Researcher: How does a small protein grip a surface that mixes an exposed strand, greasy patches and clusters of acidic side chains? That is the problem posed by this Knr4/Smi1-like domain-containing protein from Burkholderiaceae.

The target sequence: MLDKLTQLGAAPIDLPLKMKTQLLADLEAEVGPFPDDYRNLLLHFGGDIEFTSFIKFRTDEPSPWAAEDGTDALEILYGLVSKYGLSMFQMFETYKGRIPAGWIPIGEAPGGNQICLRIDASDGSQSVGFWDHESEVGPGLMPSGGGLTKIASSLGDFVSRLTREDPPENTPRAVKVDLQF

The starting minibinder, a strand and two helices: MKVTLEFEGELTEEEYEQLEDVEYKIIKKLQELRKDYDGDKKEIKKLEEILAIVRQILKANYEKQ

Computed backbone of the complex, before any changes:
């Protein structure tokens, strides 16, 4: 799992193991215990898990956002710290009460959709799901299936599905970006 | 905030870094807008479209830096 992410361009941040261990302990105190493989992933990278190319993956169930070839895309996996304000702490708080209980956001797909990990199964099983942010029906309300579609049966299985996608051949040669907030 | 960036052809190192800063600011703004269920959906959609273009350009130019 770690080697696959490294091959796709992810790199660990320069943060002491003692600090990462404390941040992880604080996170698990807030969220609940994580599976060993996810804990190891967070300790290895520490921060934002980003890629050098577009990343796509196949899912067990088609998401509402899937491309014509049936794949979804991955933008980032969250870490213990983030230069963007997208740490596990912040993303858990942002989506608490919106993503179904027992699931946590671990990464982002295009459009603000969330890649989620189920951590509360009584048999210790995992599941990785795609959360459709447009499925929300209102405060305190839950859409059918909680807005989740199944990606994979484990984090390891999910990571094994990640592949590079070539950049579009018609990337703009001239760009004007005009942003007003 | 107003940010105007213009690029033609392959990005220089400085232009690439400027575009990375634009990506960062868009991500930060989107995170702010998404904190609430009822955030400004029109602004979110506009920023997501811009972010997609910015990311496309950055990834196409990564190997050239």
């Amino acid at each position: 799992m770690l080697d696959k992410l490294t091959q796709l361009g992810a790199a660990p941040i320069d943060l002491p193991l003692k600090m990462k261990t404390q941040l992880l302990a604080d996170l698990e105190a807030e969220v609940g215990p994580f599976p060993d493989d996810y804990r190891n992933l967070l300790l290895h990278f520490g921060g934002d898990i980003e890629f050098t190319s577009f990343i796509k993956f196949r899912t067990d169930e088609p998401s509402p956002w899937a491309a014509e070839d049936g794949t979804d895309a991955l933008e980032i996996l969250y870490g213990l710290v983030s230069k963007y304000g997208l740490s596990m702490f912040q993303m858990f708080e942002t989506y608490k009460g919106r993503i179904p209980a027992g699931w946590i956001p671990i990464g982002e797909a295009p459009g603000g959709n969330q890649i989620c990990l189920r951590i509360d199964a009584s048999d210790g099983s995992q599941s990785v799901g795609f959360w459709d942010h447009e499925s929300e029906v209102g405060p305190g309300l839950m859409p059918s299936g909680g807005g989740l579609t199944k990606i994979a049966s484990s984090l390891g299985d999910f990571v094994s599905r990640l592949t590079r996608e070539d950049p579009p051949e018609n990337t703009p040669r001239a760009v004007k970006v005009d942003l007003q907030f | 905030m107003k940010v105007t960036l213009e690029f033609e052809g392959e990005l220089t190192e400085e232009e690439y870094e400027q575009l990375e800063d634009v990506e960062y600011k868009i991500i930060k703004k989107l995170q702010e807008l998404r904190k609430d269920y009822d955030g400004d959906k029109k602004e979110i959609k506009k920023l997501e479209e811009i972010l997609a273009i910015v990311r496309q350009i950055l990834k196409a130019n990564y190997e050239k830096q």

Modeller: All structures and outcomes here are computed, and none is backed by measurement.

Researcher: The first round makes V22L, I27W, K46Q and I50W. On the target, the binder's V22 grazes V177 and L179, I27 rests against Y84 and L86, and I50 meets L179. K46 has no lasting partner. True or false: this variant is predicted to outperform the start.

Modeller: False, it is predicted to underperform. L22 and W50 both reach target L179, and W27 hydrogen-bonds to target E108, but binder G9 loses its backbone bond to R173. The added bulk may unsettle the strand.

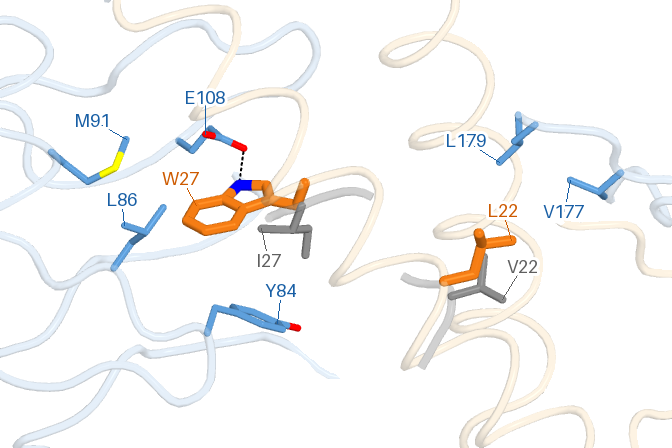
I27W and V22L near target Y84, L86, E108 and L179, with old side chains gray, new ones orange and target residues blue. In every panel, a dashed line is a polar contact in that particular model; the discussion ignores those that don't recur across predictions.

Researcher: Next come E6M, I26F, R55H and Y62L. The old residues touch target K176, L179, E75 and T52 respectively, R55 through a salt bridge. Is this worth synthesizing for tighter binding?

Modeller: No, it probably binds far worse, and no reliable complex emerges. Histidine is shorter than arginine and mostly neutral, so losing the salt bridge is one possible cause.

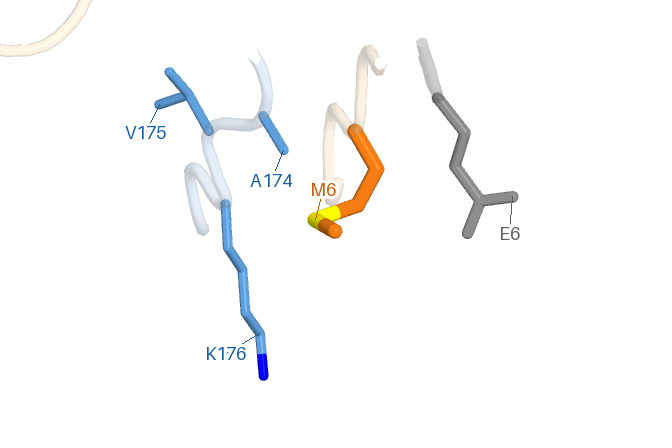
E6M beside target A174, V175 and K176.

Researcher: Take E6K, G9K, V22I and R34K. E6 lies against target K176, G9 bonds to R173, and V22 skims V177 and L179. R34 bridges to target E108 and hydrogen-bonds with R98 and G111. Does predicted binding rise?

Modeller: No, it falls. I22 gains packing, but K34 keeps only the R98 backbone bond, and the binder's strand loses its bonds to target F181, L179 and R173. Lysine probably cannot reproduce arginine's spread of hydrogen bonds, though the loosened strand may matter as much.

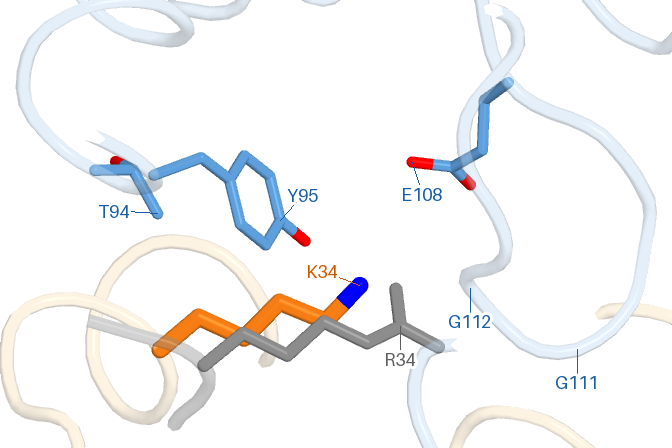
R34K among target T94, Y95, E108 and G111.

Researcher: Now V3P, K35L and K59Q. V3 pairs with the backbone of target L179, K35 brushes T94 and R98, and K59 lies on S53 and F54. What is the expected affinity change?

Modeller: A large predicted decrease, with no trustworthy pose. Proline lacks the amide hydrogen used in strand pairing, making V3P a natural suspect.

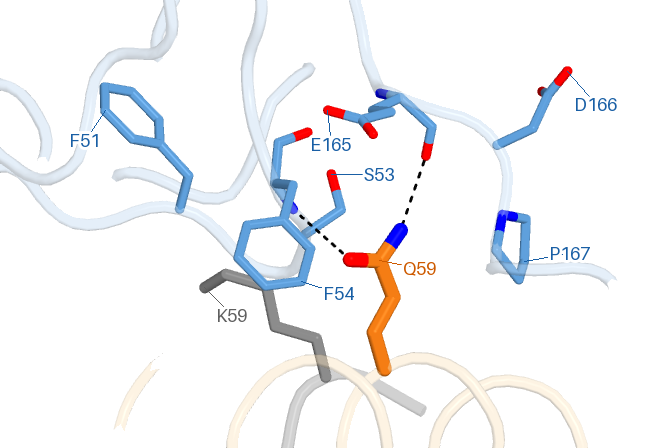
K59Q near target F51, S53 and F54.

Researcher: Consider L5Y, K28E and L47Q. L5 makes a backbone bond with target V177, K28 leans on Y84, and L47 just reaches F181. Would this count as affinity-maturing?

Modeller: No, it erodes predicted affinity. Y5 keeps the bond and reaches target L179, but E28 leaves Y84, and binder I26 and K29 lose L179 and F181. Tyrosine may be crowding the first helix away.

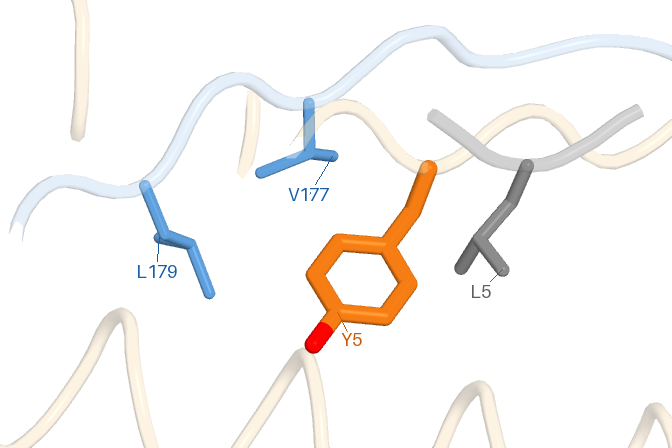
L5Y beside target V177 and L179.

Researcher: This round has T4E, D38E and A52I. T4 hydrogen-bonds to target D178, while D38 and A52 have no regular partners. True or false: the prediction puts it ahead of the best design so far, still the start.

Modeller: True, far ahead, so all three carry forward. E4 forms a salt bridge with target K176, I52 settles against P110, and E38 grazes P139. The binder's strand also slides two residues along the target's. The charge pair and added hydrophobic cover plausibly help, but neither is isolated.

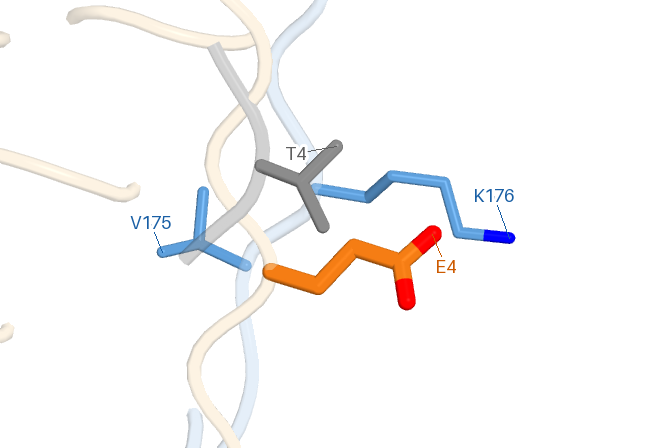
T4E near target V175 and K176, with the old binder laid onto the new pose.

Researcher: Then come M1G, K28V and A60V. M1 now pairs with target L179, K28 touches and hydrogen-bonds to Y84, and A60 meets T171. Is this worth making for tighter binding?

Modeller: Yes, likely worth it: predicted binding improves, and these are kept. V60 reaches target F54 and P167, perhaps filling space that alanine leaves open, while V28 only brushes Y84. The strand returns to its original register, with G1 bonded to target F181. E4 leaves K176 for the like-charged D178, so its salt bridge seems dispensable.

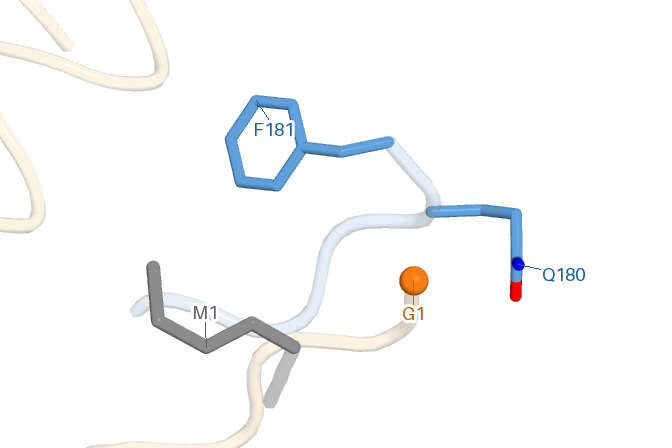
M1G beside target Q180 and F181, with the old binder laid onto the new pose.

Researcher: How about F7I, L51S and I53L? F7 bonds to and covers target V175, I53 touches P172 and V175, and L51 has no stable target contact. Does modelled binding rise?

Modeller: No, it falls sharply. I7 keeps the backbone bond but loses the side-chain packing, and L53 loses target P172. The aromatic ring may be needed over V175, or serine may weaken the binder's own fold.

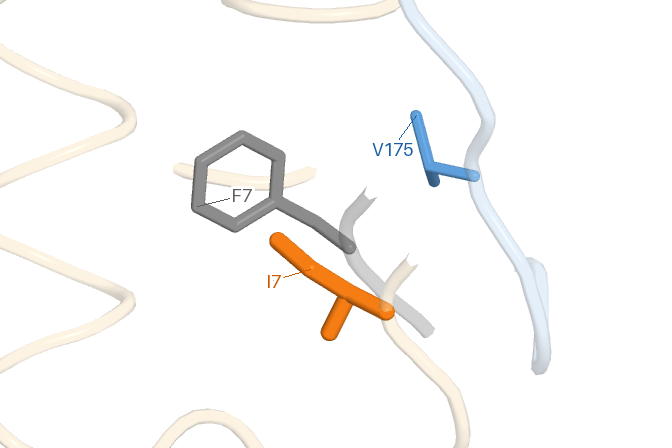
F7I beside target V175.

Researcher: Next are L5V, E23K, Q31G and I53E. On the target, L5 pairs with V177, E23 sits near the like-charged E50, Q31 touches L86, and I53 meets P172 and V175. What affinity change is expected?

Modeller: A predicted increase, making this the best design so far. K23 turns a repulsion into a salt bridge with target E50, which binder R55 also engages. Strand-friendly V5 nestles against target V177. Those gains probably outweigh the weaker contacts of G31 and E53.

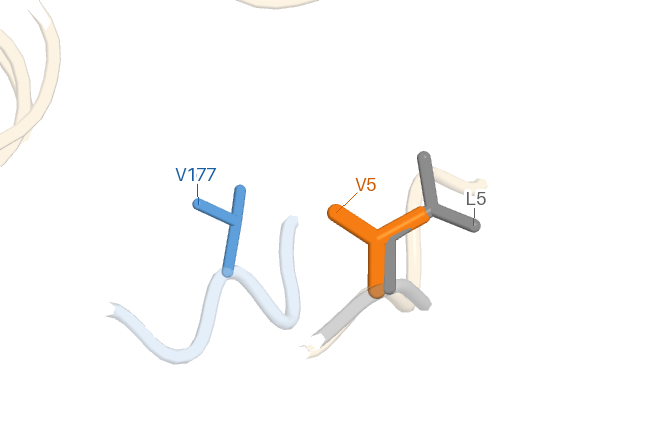
L5V beside target V177.

Researcher: Now K23I, E48Q and Q56M. K23 bridges to target E50, and Q56 lies against F54 and P172. E48 touches target G111 and hydrogen-bonds to H133, close to the acidic E134. Would this be affinity-maturing?

Modeller: No, predicted affinity erodes badly, and the binder's placement becomes uncertain. Isoleucine cannot form the salt bridge, and glutamine may be a poorer partner for target H133.

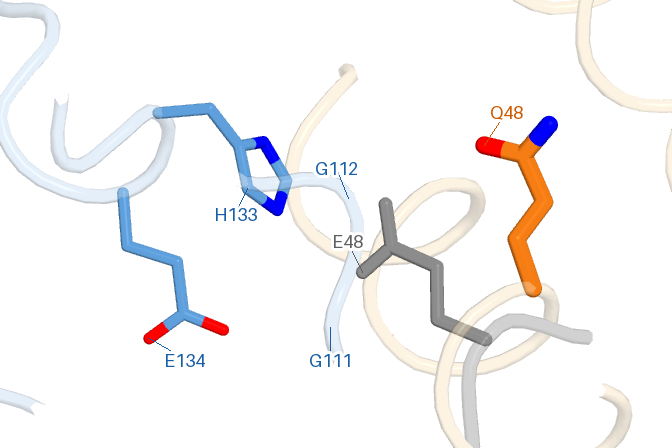
E48Q near target G111, H133 and E134, with the variant laid onto the earlier design's pose.

Researcher: Take E6D, Y37S, K46S and R55I. On the target, E6 touches K176, Y37 covers E136, G138 and P139, and K46 meets L179. R55 bridges to target E50 and E108 and contacts E75. True or false: this is predicted to beat the best design so far.

Modeller: False, it is predicted to do far worse, with no dependable docking. Isoleucine offers the acidic cluster no countercharge, and serine cannot cover a loop as tyrosine does. Either could be costly.

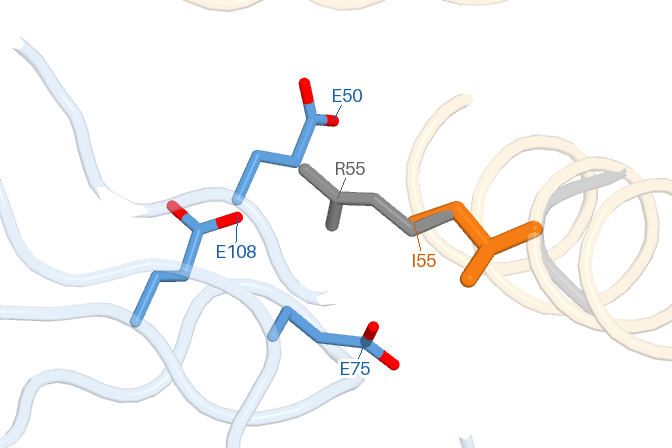
R55I among target E50, E75 and E108, with the variant laid onto the earlier design's pose.

Researcher: Consider Y24R, I27V and I50L. Y24 and I27 flank target Y84, and I50 touches L179. Is it worth synthesizing for a tighter grip?

Modeller: Probably not; predicted binding looks about unchanged, so they are not kept. R24 and V27 still meet target Y84, and L50 adds V177 while binder K46 loses L179. These positions seem to allow some variety if the packing survives.

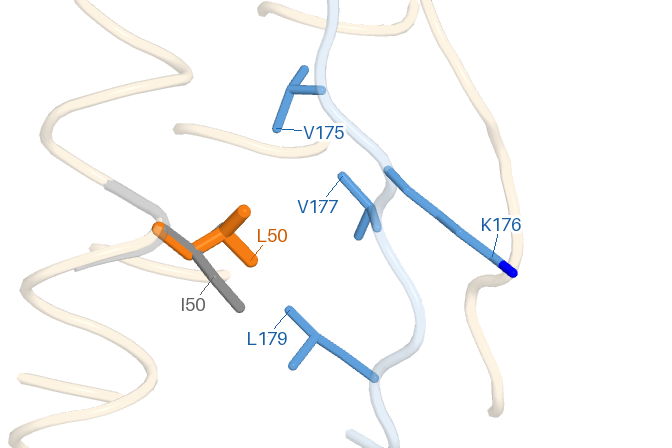
I50L near target V175, V177 and L179.

Researcher: Next come E48I, I57M and K59A. E48 engages target G111 and H133, and I57 touches P172, A174 and V175. K59 spans target T52, S53 and F54 and bridges to E75. Does computed binding rise?

Modeller: No, it drops steeply. I48 loses target H133, M57 loses P172, and A59 retains only F54. Binder K45 and R55 also lose salt bridges to target E134 and E108. The polar network around the second helix appears to matter.

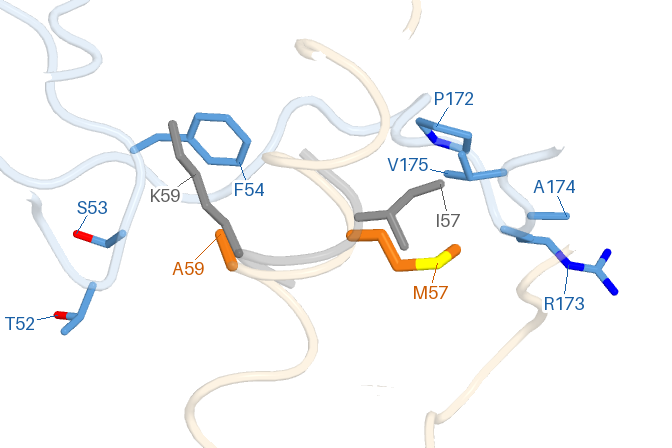
I57M and K59A near target T52, F54, P172 and V175.

Researcher: Now E8A, I27V, E48M and R55K. On the target, E8 touches A174, I27 meets Y84, E48 bonds to H133, and R55 bridges E50 and E108. What is the expected affinity change?

Modeller: A large predicted decrease, without a credible bound structure. I27V appears in the earlier tie, so suspicion falls more on the others. Methionine cannot replace a carboxylate's hydrogen bonding, and lysine may span several acids less well than arginine.

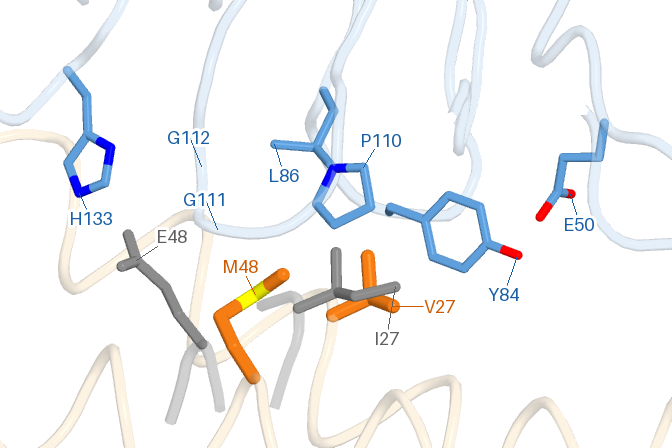
E48M and I27V near target Y84, G111 and H133.

Researcher: Take L19E, K29R and K35I. L19 grazes target V175, K29 rests on F181, and K35 skims T94 and R98. Would this mature affinity?

Modeller: No, predicted affinity erodes severely, and no convincing pose remains. Such light contacts don't explain it, though a charge at position 19 might disturb the binder's core.

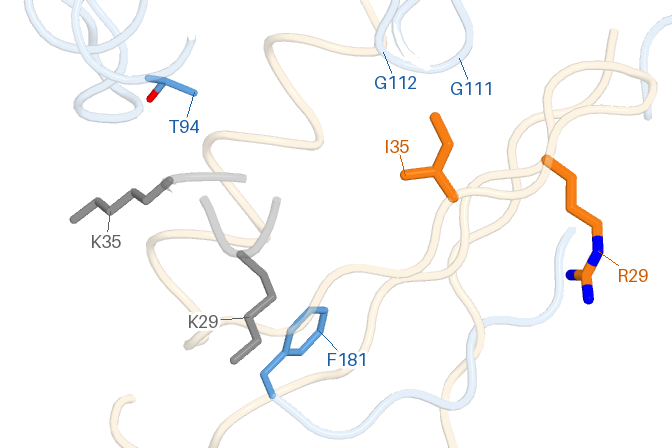
K29R and K35I near target T94 and F181, with the variant laid onto the earlier design's pose.

Researcher: Which design comes out on top?

Modeller: The one combining T4E, D38E, A52I, M1G, K28V, A60V, L5V, E23K, Q31G and I53E. It has a confidently modelled interface and is predicted to bind far better than the start.

Its sequence: GKVEVEFEGELTEEEYEQLEDVKYKIIVKLGELRKDYEGDKKEIKKLEEILIEVRQILKVNYEKQ

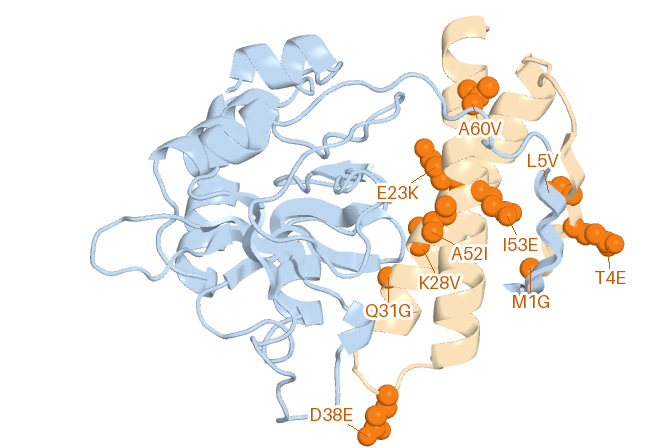
The whole final complex, target pale blue and binder pale orange, with side chains that differ from the start as orange spheres.

Researcher: So what does this target want from a binder?

Modeller: Substitutions always come in groups, so each preference is an inference. The predictions favor a strand pairing with target R173 through F181, with valines at binder positions 3 and 5 and phenylalanine at 7. They favor hydrophobic cover from binder I52 on target P110, I57 on P172 and V175, V60 on F54, and Y37 on P139.

Target E50, E75 and E108 call for positive side chains, supplied by binder K23, R34, R55 and K59, while binder E48 partners target H133. Every variant replacing R55, E48 or K59 fares far worse in prediction. The predictions also argue against proline in the strand, large aromatics at binder positions 5 and 50, and an acid facing target E50.